The target is a MaoC family dehydratase from Rummeliibacillus: MKKFITAEEILHYAKISKDNASIHIDKRAAQNAGFERPIVHGMYLMGFAQSIYLKAHPHQWIRQYEMRFLHSLLVDQEIELDFDVQENFVQVCCSTLGQQSIALGTFYVKEWDS

The starting binder is an antibody Fv: VH: EVQLQQSGTVLARPGTSVKMSCKASGYEFTRGSIHWVKQRPGQGLEWIGSINPANGKTNYKQKFKGKAKLTAVTSASTAYMEVNSLTNEDSAVYYCTRQNVFGLFDYWGQGTLVTVSA VL: DIQMTQTTSSLSASLGDRVTIGCRASQDIKNRLNWYQQKPDGAVRLLIYYSDVLESGVPSRFSGSGSGTHFSLTISNLEQEDIGTYFCHQSRGSRSTFGSGTKLEIK

The two are predicted to dock like this:
């Protein structure tokens, strides 16, 4: 699954989440910290991956969710989410088109009626 | 620190069974699956199967279904593998390894040598 | 099942050399490829996961690359402690498979 994450989406997320750290919203602040553009919130990626998974699995809920953030992700960049569905858990990898791993996640899932 | 301590060397005759153990320490035993791997002398690593200690569910490579039986005792933090109907082809080192929360085999036992001879 | 192929079964190199070990998957596994080292005494450890991510405590002279079906492990500035056998590994869909291994010896 591929997604282009826009600067506009991240500005909106910053307002809603109240995480308005300048590195996520201001180009000059990001450049002073060594990034070409503002960076995506780790929690945005975490929530996005969960949302995509649960949309495809409406009878499941997540009882535990862990994510390891490996590299910062610039705004206005395409990512790929790859889900590997195991028996009792799901492993998601978020990577750039250059195949750099950005984040790794594990959902421990349960059925609603189980 | 995470450790997986395996039981000692087994000398066995063809047609018998062997049951080996893998005792885990240094982490919550039910948080990850235990996987078993076979290595014949001078050969590579071959995955046998896995057990989830939290619920006892197992997965086996097709070749080992009915040949290997995986169990776990959570109160003892120990996983077991029983290999039945032993032949010369079962002579190998058997490793247990932990699958962490990201699906990786990050800690390995020292291996159990099984020698099957007539 | 996904077959993992390491065409080089053994490799001999000198201290300080750069060594590259290849691995090929029979189908697209994205970046879900791990590398393990087995020391001569039989001890196994994880080196690299998800193609290019270095495991904690592994020296930076180890690196990985590749995606899809072609992957490599590189050891820069080879040291004596790097003697051993290197296995690639994948576990998509709970179906774990290893390559046949590449034994590394130092001249």
């Amino acid at each position: 699954m591929k997604k282009f994450i826009t600067a506009e989406e991240i500005l909106h997320y910053a307002k809603i989440s109240k995480d308005n750290a300048s590195i996520h919203i201001d180009k000059r602040a990001a450049q002073n910290a060594g990034f070409e553009r503002p960076i995506v919130h780790g929690m945005y990626l975490m929530g996005f991956a969960q949302s995509i998974y649960l949309k495809a699995h409406p009878h499941q809920w997540i009882r535990q969710y862990e994510m390891r953030f490996l590299h910062s992700l610039l705004v206005d960049q395409e990512i790929e989410l790859d889900f590997d569905v195991q028996e009792n858990f799901v492993q998601v990898c978020c990577s750039t088109l250059g195949q750099q791993s950005i984040a790794l996640g594990t959902f421990y899932v349960k059925e609603w009626d189980s | 620190e995470v450790q997986l301590q395996q039981s000692g060397t087994v000398l066995a005759r063809p047609g018998t069974s062997v049951k080996m153990s893998c005792k885990a320490s240094g982490y919550e035993f039910t948080r990850g699956s235990i996987h078993w791997v076979k290595q014949r002398p001078g050969q590579g690593l071959e995955w046998i199967g896995s057990i989830n200690p939290a619920n006892g569910k197992t997965n086996y490579k097709q070749k080992f279904k009915g040949k290997a039986k995986l169990t776990a005792v959570t109160s003892a933090s120990t996983a077991y593998m029983e290999v039945n109907s032993l032949t010369n082809e079962d002579s190998a080192v058997y490793y247990c390894t932990r699958q962490n929360v990201f699906g990786l085999f990050d800690y390995w036992g020292q291996g159990t040598l099984v020698t099957v001879s007539a | 099942d996904i077959q993992m192929t390491q065409t080089t079964s053994s490799l001999s190199a000198s201290l300080g050399d750069r060594v590259t070990i290849g691995c090929r998957a029979s189908q697209d596994i994205k970046n879900r490829l791990n590398w393990y080292q087995q020391k001569p005494d039989g001890a196994v450890r994880l080196l690299i996961y998800y193609s290019d991510v270095l495991e904690s405590g592994v020296p930076s002279r180890f690196s990985g690359s590749g995606s899809g079906t072609h992957f490599s492990l590189t050891i820069s500035n080879l040291e004596q402690e790097d003697i051993g056998t290197y296995f690639c590994h994948q576990s998509r869909g709970s179906r774990s498979t290893f390559g046949s291994g590449t034994k590394l010896e130092i001249k």

The site lies mostly on the target's strands, where acidic Glu66, Glu80, Asp82 and Asp84 accompany basic Arg68, polar Gln86, Gln91 and Ser101, and nonpolar Leu70, Phe89, Cys93 and Leu104. Antibody residues are marked HC (heavy chain) or LC (light chain) and numbered sequentially along each chain; unmarked residues are the target's. All structures and outcomes here are computed, not measured, and may not reflect real binding.

Q: HC Arg31 forms a salt bridge with Glu66, HC Lys57 grazes Glu87, and HC Phe102 in CDR-H3 rests on Met67, Arg68 and Leu104. Is HC p.Arg31Trp/p.Lys57Asp/p.Phe102Pro predicted to strengthen or weaken binding?

A: To weaken it greatly, with no reliable pose. Proline may distort CDR-H3, but the charge changes could matter too.

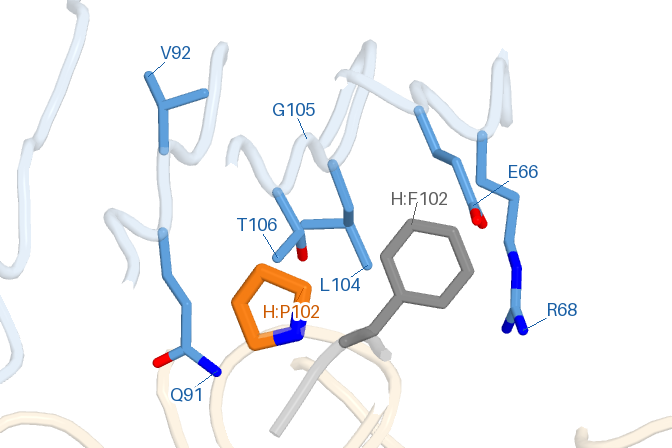
HC p.Phe102Pro near Arg68, Gln91 and Leu104, with the old side chain gray, the new one orange and target residues blue. Only one of the repeated predictions is pictured each time, with dashes for its possible hydrogen bonds; the text goes by what most predictions agree on, which may be fewer bonds.

Q: HC Asn59 brushes Glu87, while framework LC Tyr49 hydrogen-bonds to Arg68 and lies against Leu104. Claim: HC p.Asn59Arg with LC p.Tyr49Glu is predicted to beat the best design so far. Agree or disagree?

A: Disagree; predicted binding is worse. New salt bridges reach Glu87 and Arg68, but both LC Glu49 and HC Phe102 lose Leu104. The charge pairs apparently cannot repay the lost nonpolar contact.

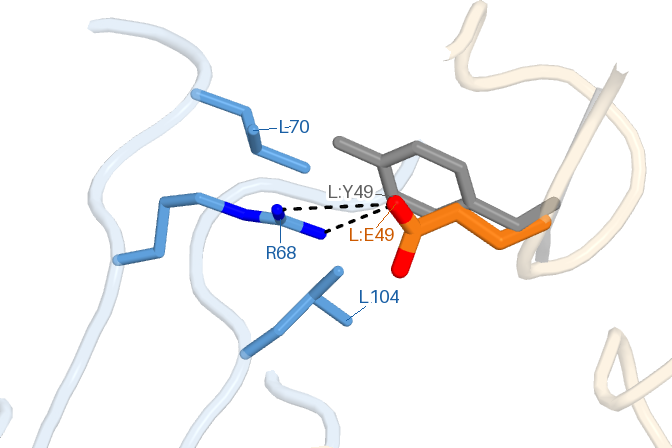
LC p.Tyr49Glu near Arg68, Leu70 and Leu104.

Q: LC Tyr50 covers Cys93 and Leu104, and the backbone of LC Gly93 hydrogen-bonds to Asp84. Should LC p.Tyr50Trp/p.Gly93Pro be avoided?

A: Yes, predicted binding drops steeply, and the placement is uncertain. Proline lacks a backbone NH to donate, and tryptophan may be too bulky.

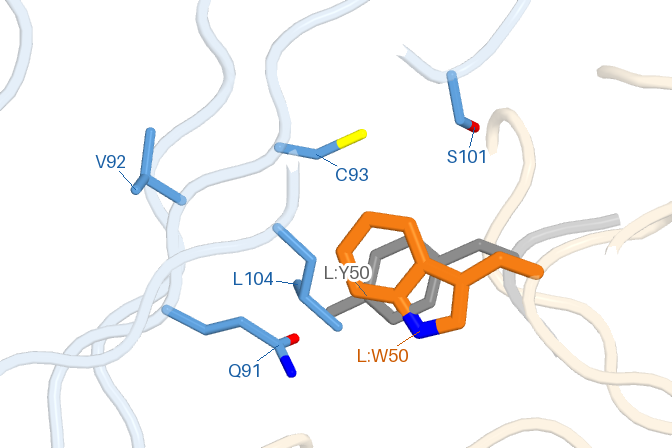
LC p.Tyr50Trp near Cys93, Ser101 and Leu104.

Q: LC Lys30 pairs with Glu80, LC Asp52 skims Gln99 through Ser101, and LC Val53 touches Leu70. In your view, would LC p.Lys30Asn/p.Asp52Val/p.Val53Phe make the binder stick better?

A: No, it is predicted to bind far worse, without a dependable pose. Losing the charge opposite Glu80 or crowding Leu70 could be responsible.

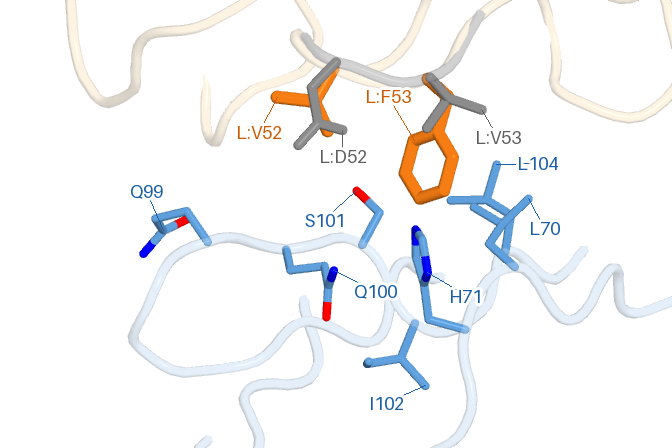
LC p.Asp52Val/p.Val53Phe, laid onto the earlier pose, near Leu70, Gln99 and Ser101.

Q: In CDR-L3, LC Arg92 forms a salt bridge with Asp82, next to LC Gly93's bond to Asp84. Does LC p.Arg92Asn/p.Gly93Ser strengthen or weaken predicted binding?

A: It weakens it sharply, and no trustworthy pose emerges. Removing a positive charge from this acidic patch is a plausible cause.

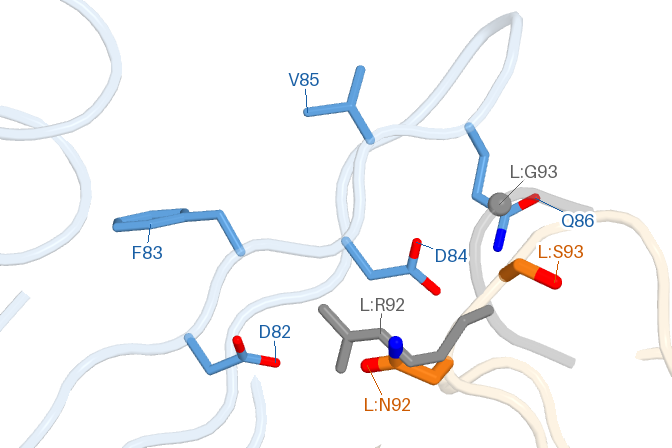
LC p.Arg92Asn/p.Gly93Ser, laid onto the earlier pose, near Asp82, Asp84 and Gln86.

Q: HC Val101 bonds to Thr106 through its backbone, and LC Lys30 pairs with Glu80. Claim: HC p.Val101Arg with LC p.Lys30Tyr makes a better binder. Agree?

A: Disagree; the prediction is far worse and the pose unresolved. Again the Glu80 partner is gone, though the long arginine may also fit poorly.

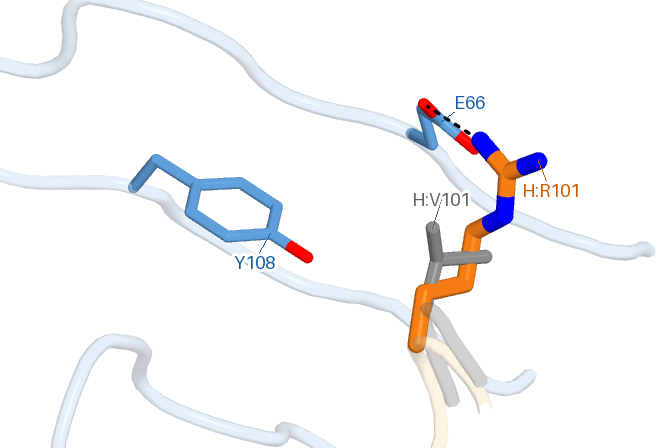
HC p.Val101Arg near Glu66 and Tyr108.

Q: HC Asn55 just reaches Asn88, LC Asp52 skims Gln99 through Ser101, and LC Ser94 hydrogen-bonds to Gln86. Should we avoid HC p.Asn55His with LC p.Asp52Phe/p.Ser94Ala?

A: Yes, predicted binding falls a long way. HC His55 bonds to Asn88 and LC Phe52 meets Gln99 and Ser101, but LC Ala94 loses the Gln86 bonds and HC Phe102 leaves Met67. Those losses may outweigh the gains.

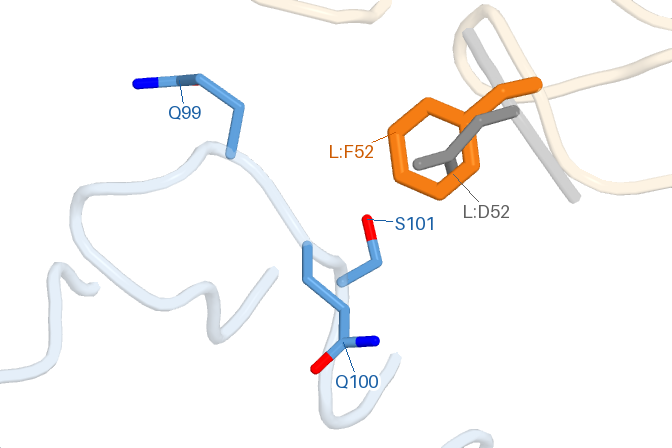
LC p.Asp52Phe near Gln99, Gln100 and Ser101.

Q: LC Arg32 pairs with Asp82, bonds to the backbones of Asp82 and Gln91, and touches Asp84; HC Lys57 and LC Asp52 make only glancing contact. Would HC p.Lys57Tyr with LC p.Arg32Ile/p.Asp52Val help?

A: No, modelled binding is far worse, with no settled pose. Isoleucine cannot reproduce arginine's polar network, making that swap the leading suspect.

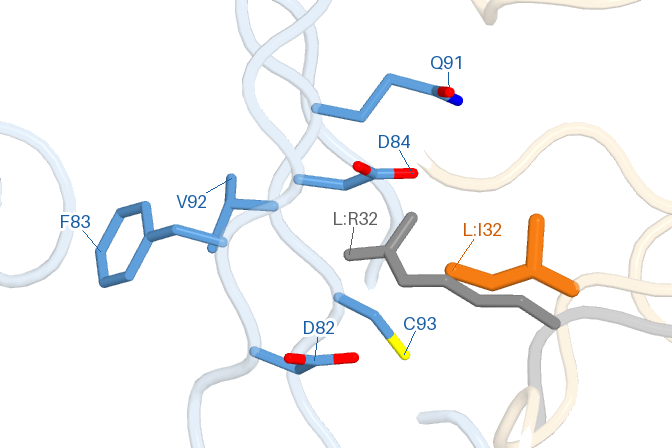
LC p.Arg32Ile near Asp82, Asp84 and Gln91.

Q: HC Arg31 pairs with Glu66, while HC Asn55 and HC Asn59 graze Asn88 and Glu87. Is HC p.Arg31Asn/p.Asn55Arg/p.Asn59Asp expected to strengthen or weaken binding?

A: To weaken it. HC Asn31 and HC Asp59 hold nothing steadily, HC Arg55 only grazes Asn88, and HC Phe102 loses Met67. Contacts seem to be surrendered without replacement.

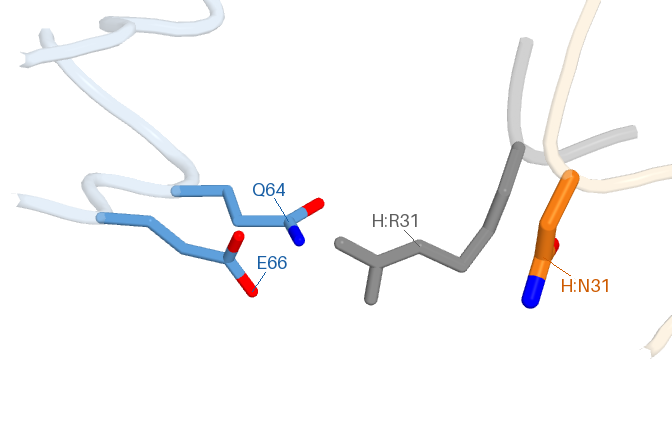
HC p.Arg31Asn near Gln64 and Glu66.

Q: The backbones of LC Ser91 and LC Gly93 bond to Gln86 and Asp84, and LC Asp52 lies near Ser101. Claim: LC p.Asp52Ser/p.Ser91Arg/p.Gly93Gln improves on the best design so far. Agree?

A: Disagree; it is predicted to bind worse. None of the new residues keeps a steady contact, and LC Arg32 loses its bond to Gln91, suggesting that the light chain's loops shift.

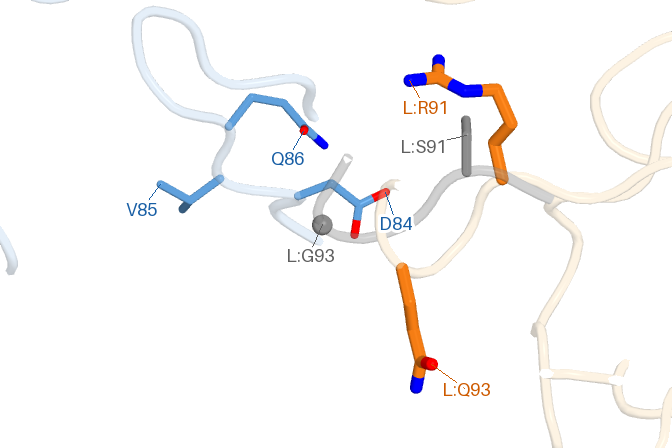
LC p.Ser91Arg/p.Gly93Gln near Asp84, Val85 and Gln86.

Q: HC Ser33 and HC Leu104 have no lasting target contact, and LC Asn31 hydrogen-bonds to Ser101. Should HC p.Ser33Phe/p.Leu104Ile with LC p.Asn31Leu be avoided?

A: No, it boosts predicted binding, and all three swaps carry forward. HC Phe33 meets Phe89, LC Leu31 leans on Gln99, and HC Ile104 grazes the target's Leu104. LC Tyr50 gains a backbone bond to Ser101. Burying more surface probably helps, though no swap is tested alone.

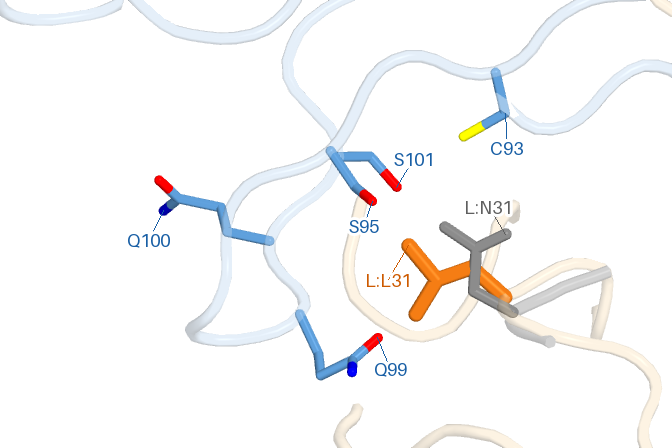
LC p.Asn31Leu near Cys93, Gln99 and Ser101.

Q: HC Phe33 now sits against Phe89, HC Gly103 brushes Gln91, and LC Ser91 only skims Asp84 and Gln86. Do you think HC p.Phe33Tyr/p.Gly103Asp with LC p.Ser91Tyr sticks better?

A: No, predicted binding worsens. Both tyrosines keep their predecessors' contacts. HC Asp103 bonds to Gln86 but approaches Asp84, so repulsion between like charges is the likely cost.

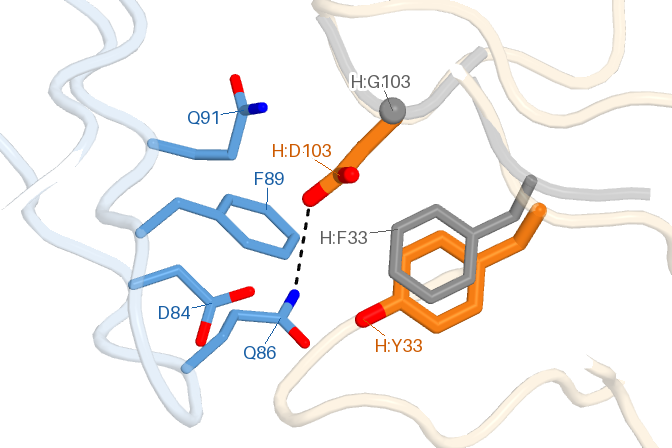
HC p.Phe33Tyr/p.Gly103Asp near Asp84, Gln86 and Phe89.

Q: HC Val101 bonds to Thr106, HC Phe102 spreads over Glu66 through Arg68, Leu104 and Gly105, and HC Ile104 grazes Leu104. Does HC p.Val101Ile/p.Phe102Asp/p.Ile104Leu strengthen or weaken predicted binding?

A: Neither; it stays about the same, so the swaps are dropped. HC Asp102 pairs with Arg68, HC Ile101 adds a backbone bond to Gln91, and HC Leu104 loses touch. New polar contacts may offset the missing ring and HC Arg31's broken salt bridge.

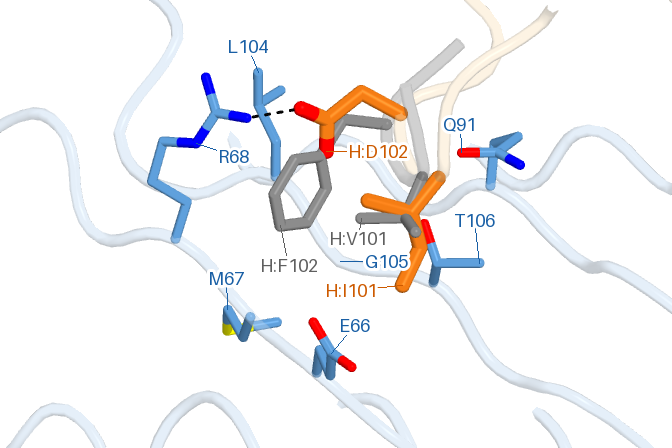
HC p.Val101Ile/p.Phe102Asp near Arg68, Gln91 and Thr106.

Q: HC Phe33 contacts Phe89, LC Tyr50 covers Cys93 and Leu104, and LC Val53 touches Leu70. Claim: HC p.Phe33Gly with LC p.Tyr50Lys/p.Val53Gly binds better. Agree?

A: Disagree; modelled binding is worse. The glycines give up Phe89 and most contact with Leu70, while LC Lys50 keeps Leu104 but loses Cys93. Uncovering nonpolar surface probably explains the decline.

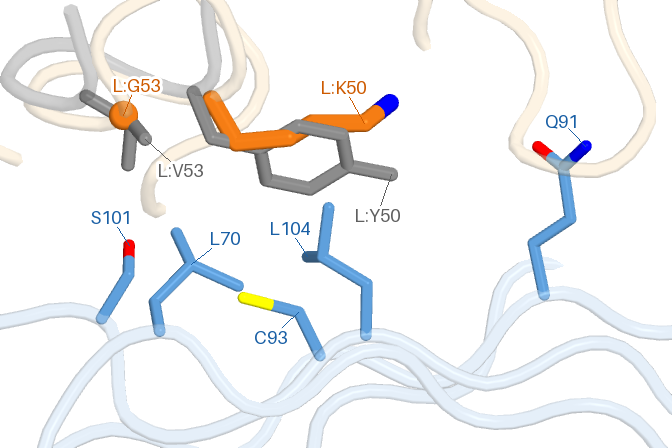
LC p.Tyr50Lys/p.Val53Gly near Leu70, Cys93 and Leu104.

Q: HC Phe102 spans Glu66 through Arg68 and Leu104, LC Asp52 skims Ser101, and LC Val53 touches Leu70. Should HC p.Phe102Leu with LC p.Asp52Ala/p.Val53Leu be avoided?

A: Not necessarily; it is predicted to be neutral, and is not kept. HC Leu102 retains only Leu104, LC Ala52 loses contact, and LC Leu53 holds Leu70. Hydrogen bonds gained elsewhere to Gln86 and Gln91 may compensate.

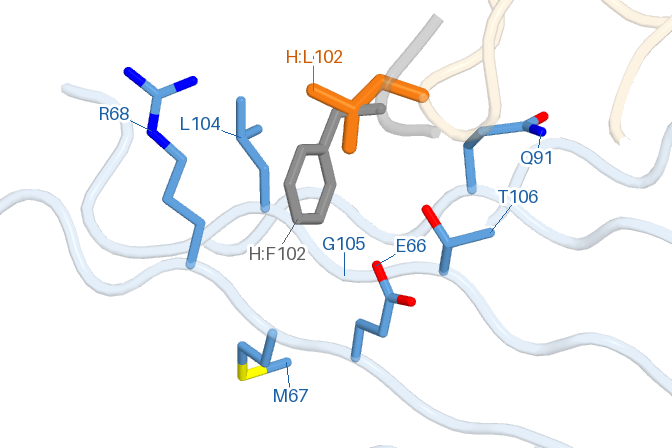
HC p.Phe102Leu near Met67, Arg68 and Leu104.

Q: HC Ile104 grazes Leu104, LC Asp52 skims Gln99 through Ser101, and LC Val53 touches Leu70. Would you expect HC p.Ile104Pro with LC p.Asp52Thr/p.Val53Ala to stick better?

A: Yes, predicted binding improves, and these swaps are kept. LC Thr52 hydrogen-bonds to Ser101's side chain and backbone, LC Ala53 still reaches Leu70, and HC Pro104 has no steady contact. Threonine may place its hydroxyl especially well, since serine there, among other swaps, made no lasting bond.

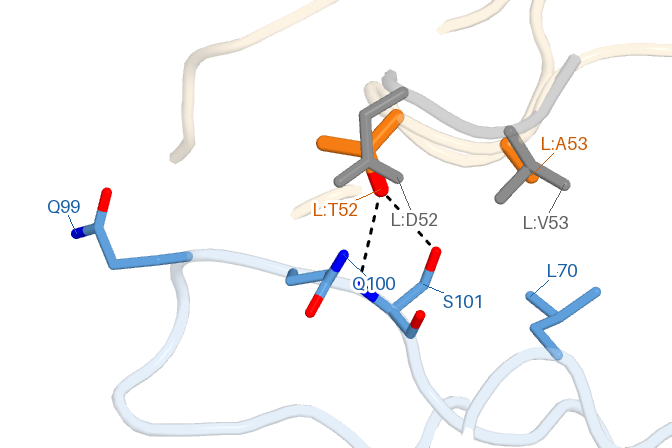
LC p.Asp52Thr/p.Val53Ala near Leu70, Gln99 and Ser101.

Q: LC Ser91 skims Asp84 and Gln86, and LC Gly93 bonds to Asp84 through its backbone. Is LC p.Ser91Phe/p.Gly93Asn predicted to strengthen or weaken binding?

A: To strengthen it, so both swaps stay. LC Asn93 keeps the backbone bond, and LC Phe91 merely brushes Asp84, so their own contacts do not explain the gain. It may be indirect: HC Phe33 and HC Asn52 settle against Glu87, although HC Lys57 loses a salt bridge there and LC Ser94 a bond to Gln86.

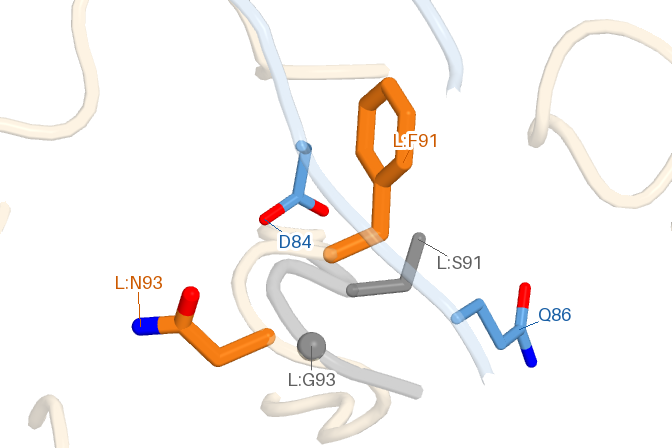
LC p.Ser91Phe/p.Gly93Asn near Asp84 and Gln86.

The best design overall carries HC p.Ser33Phe/p.Leu104Pro and LC p.Asn31Leu/p.Asp52Thr/p.Val53Ala/p.Ser91Phe/p.Gly93Asn. It is predicted to bind far better than the start, with a confidently modelled interface.

Its sequence is: VH: EVQLQQSGTVLARPGTSVKMSCKASGYEFTRGFIHWVKQRPGQGLEWIGSINPANGKTNYKQKFKGKAKLTAVTSASTAYMEVNSLTNEDSAVYYCTRQNVFGPFDYWGQGTLVTVSA VL: DIQMTQTTSSLSASLGDRVTIGCRASQDIKLRLNWYQQKPDGAVRLLIYYSTALESGVPSRFSGSGSGTHFSLTISNLEQEDIGTYFCHQFRNSRSTFGSGTKLEIK

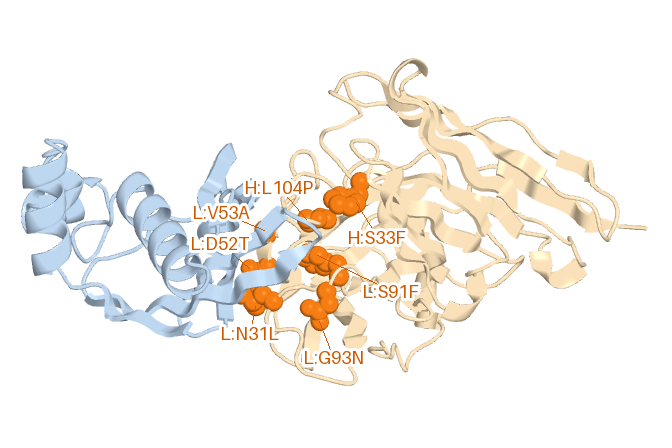
The final complex, with the target pale blue, the binder pale orange and side chains that differ from the start as orange spheres.

What does this target want? Because the swaps came in groups, each preference is an inference. The predictions favor positive side chains at LC Lys30, LC Arg32 and LC Arg92, facing Glu80 and Asp82. They favor rings at LC Tyr49 and LC Tyr50 over Leu104 and Cys93, and at HC Phe33 against Phe89. Nonpolar LC Leu31 suits the stretch around Gln99, the hydroxyl of LC Thr52 suits Ser101, and little LC Ala53 suffices at Leu70. Backbone bonds from HC Val101 to Thr106 and from LC Asn93 to Asp84 support the interface, while HC Phe102 makes broad contact yet appears replaceable by leucine or aspartate.

The predictions argue against removing those light-chain positive charges, placing an acid near Asp84, uncovering the nonpolar patches, or putting proline at HC 102 or LC 93.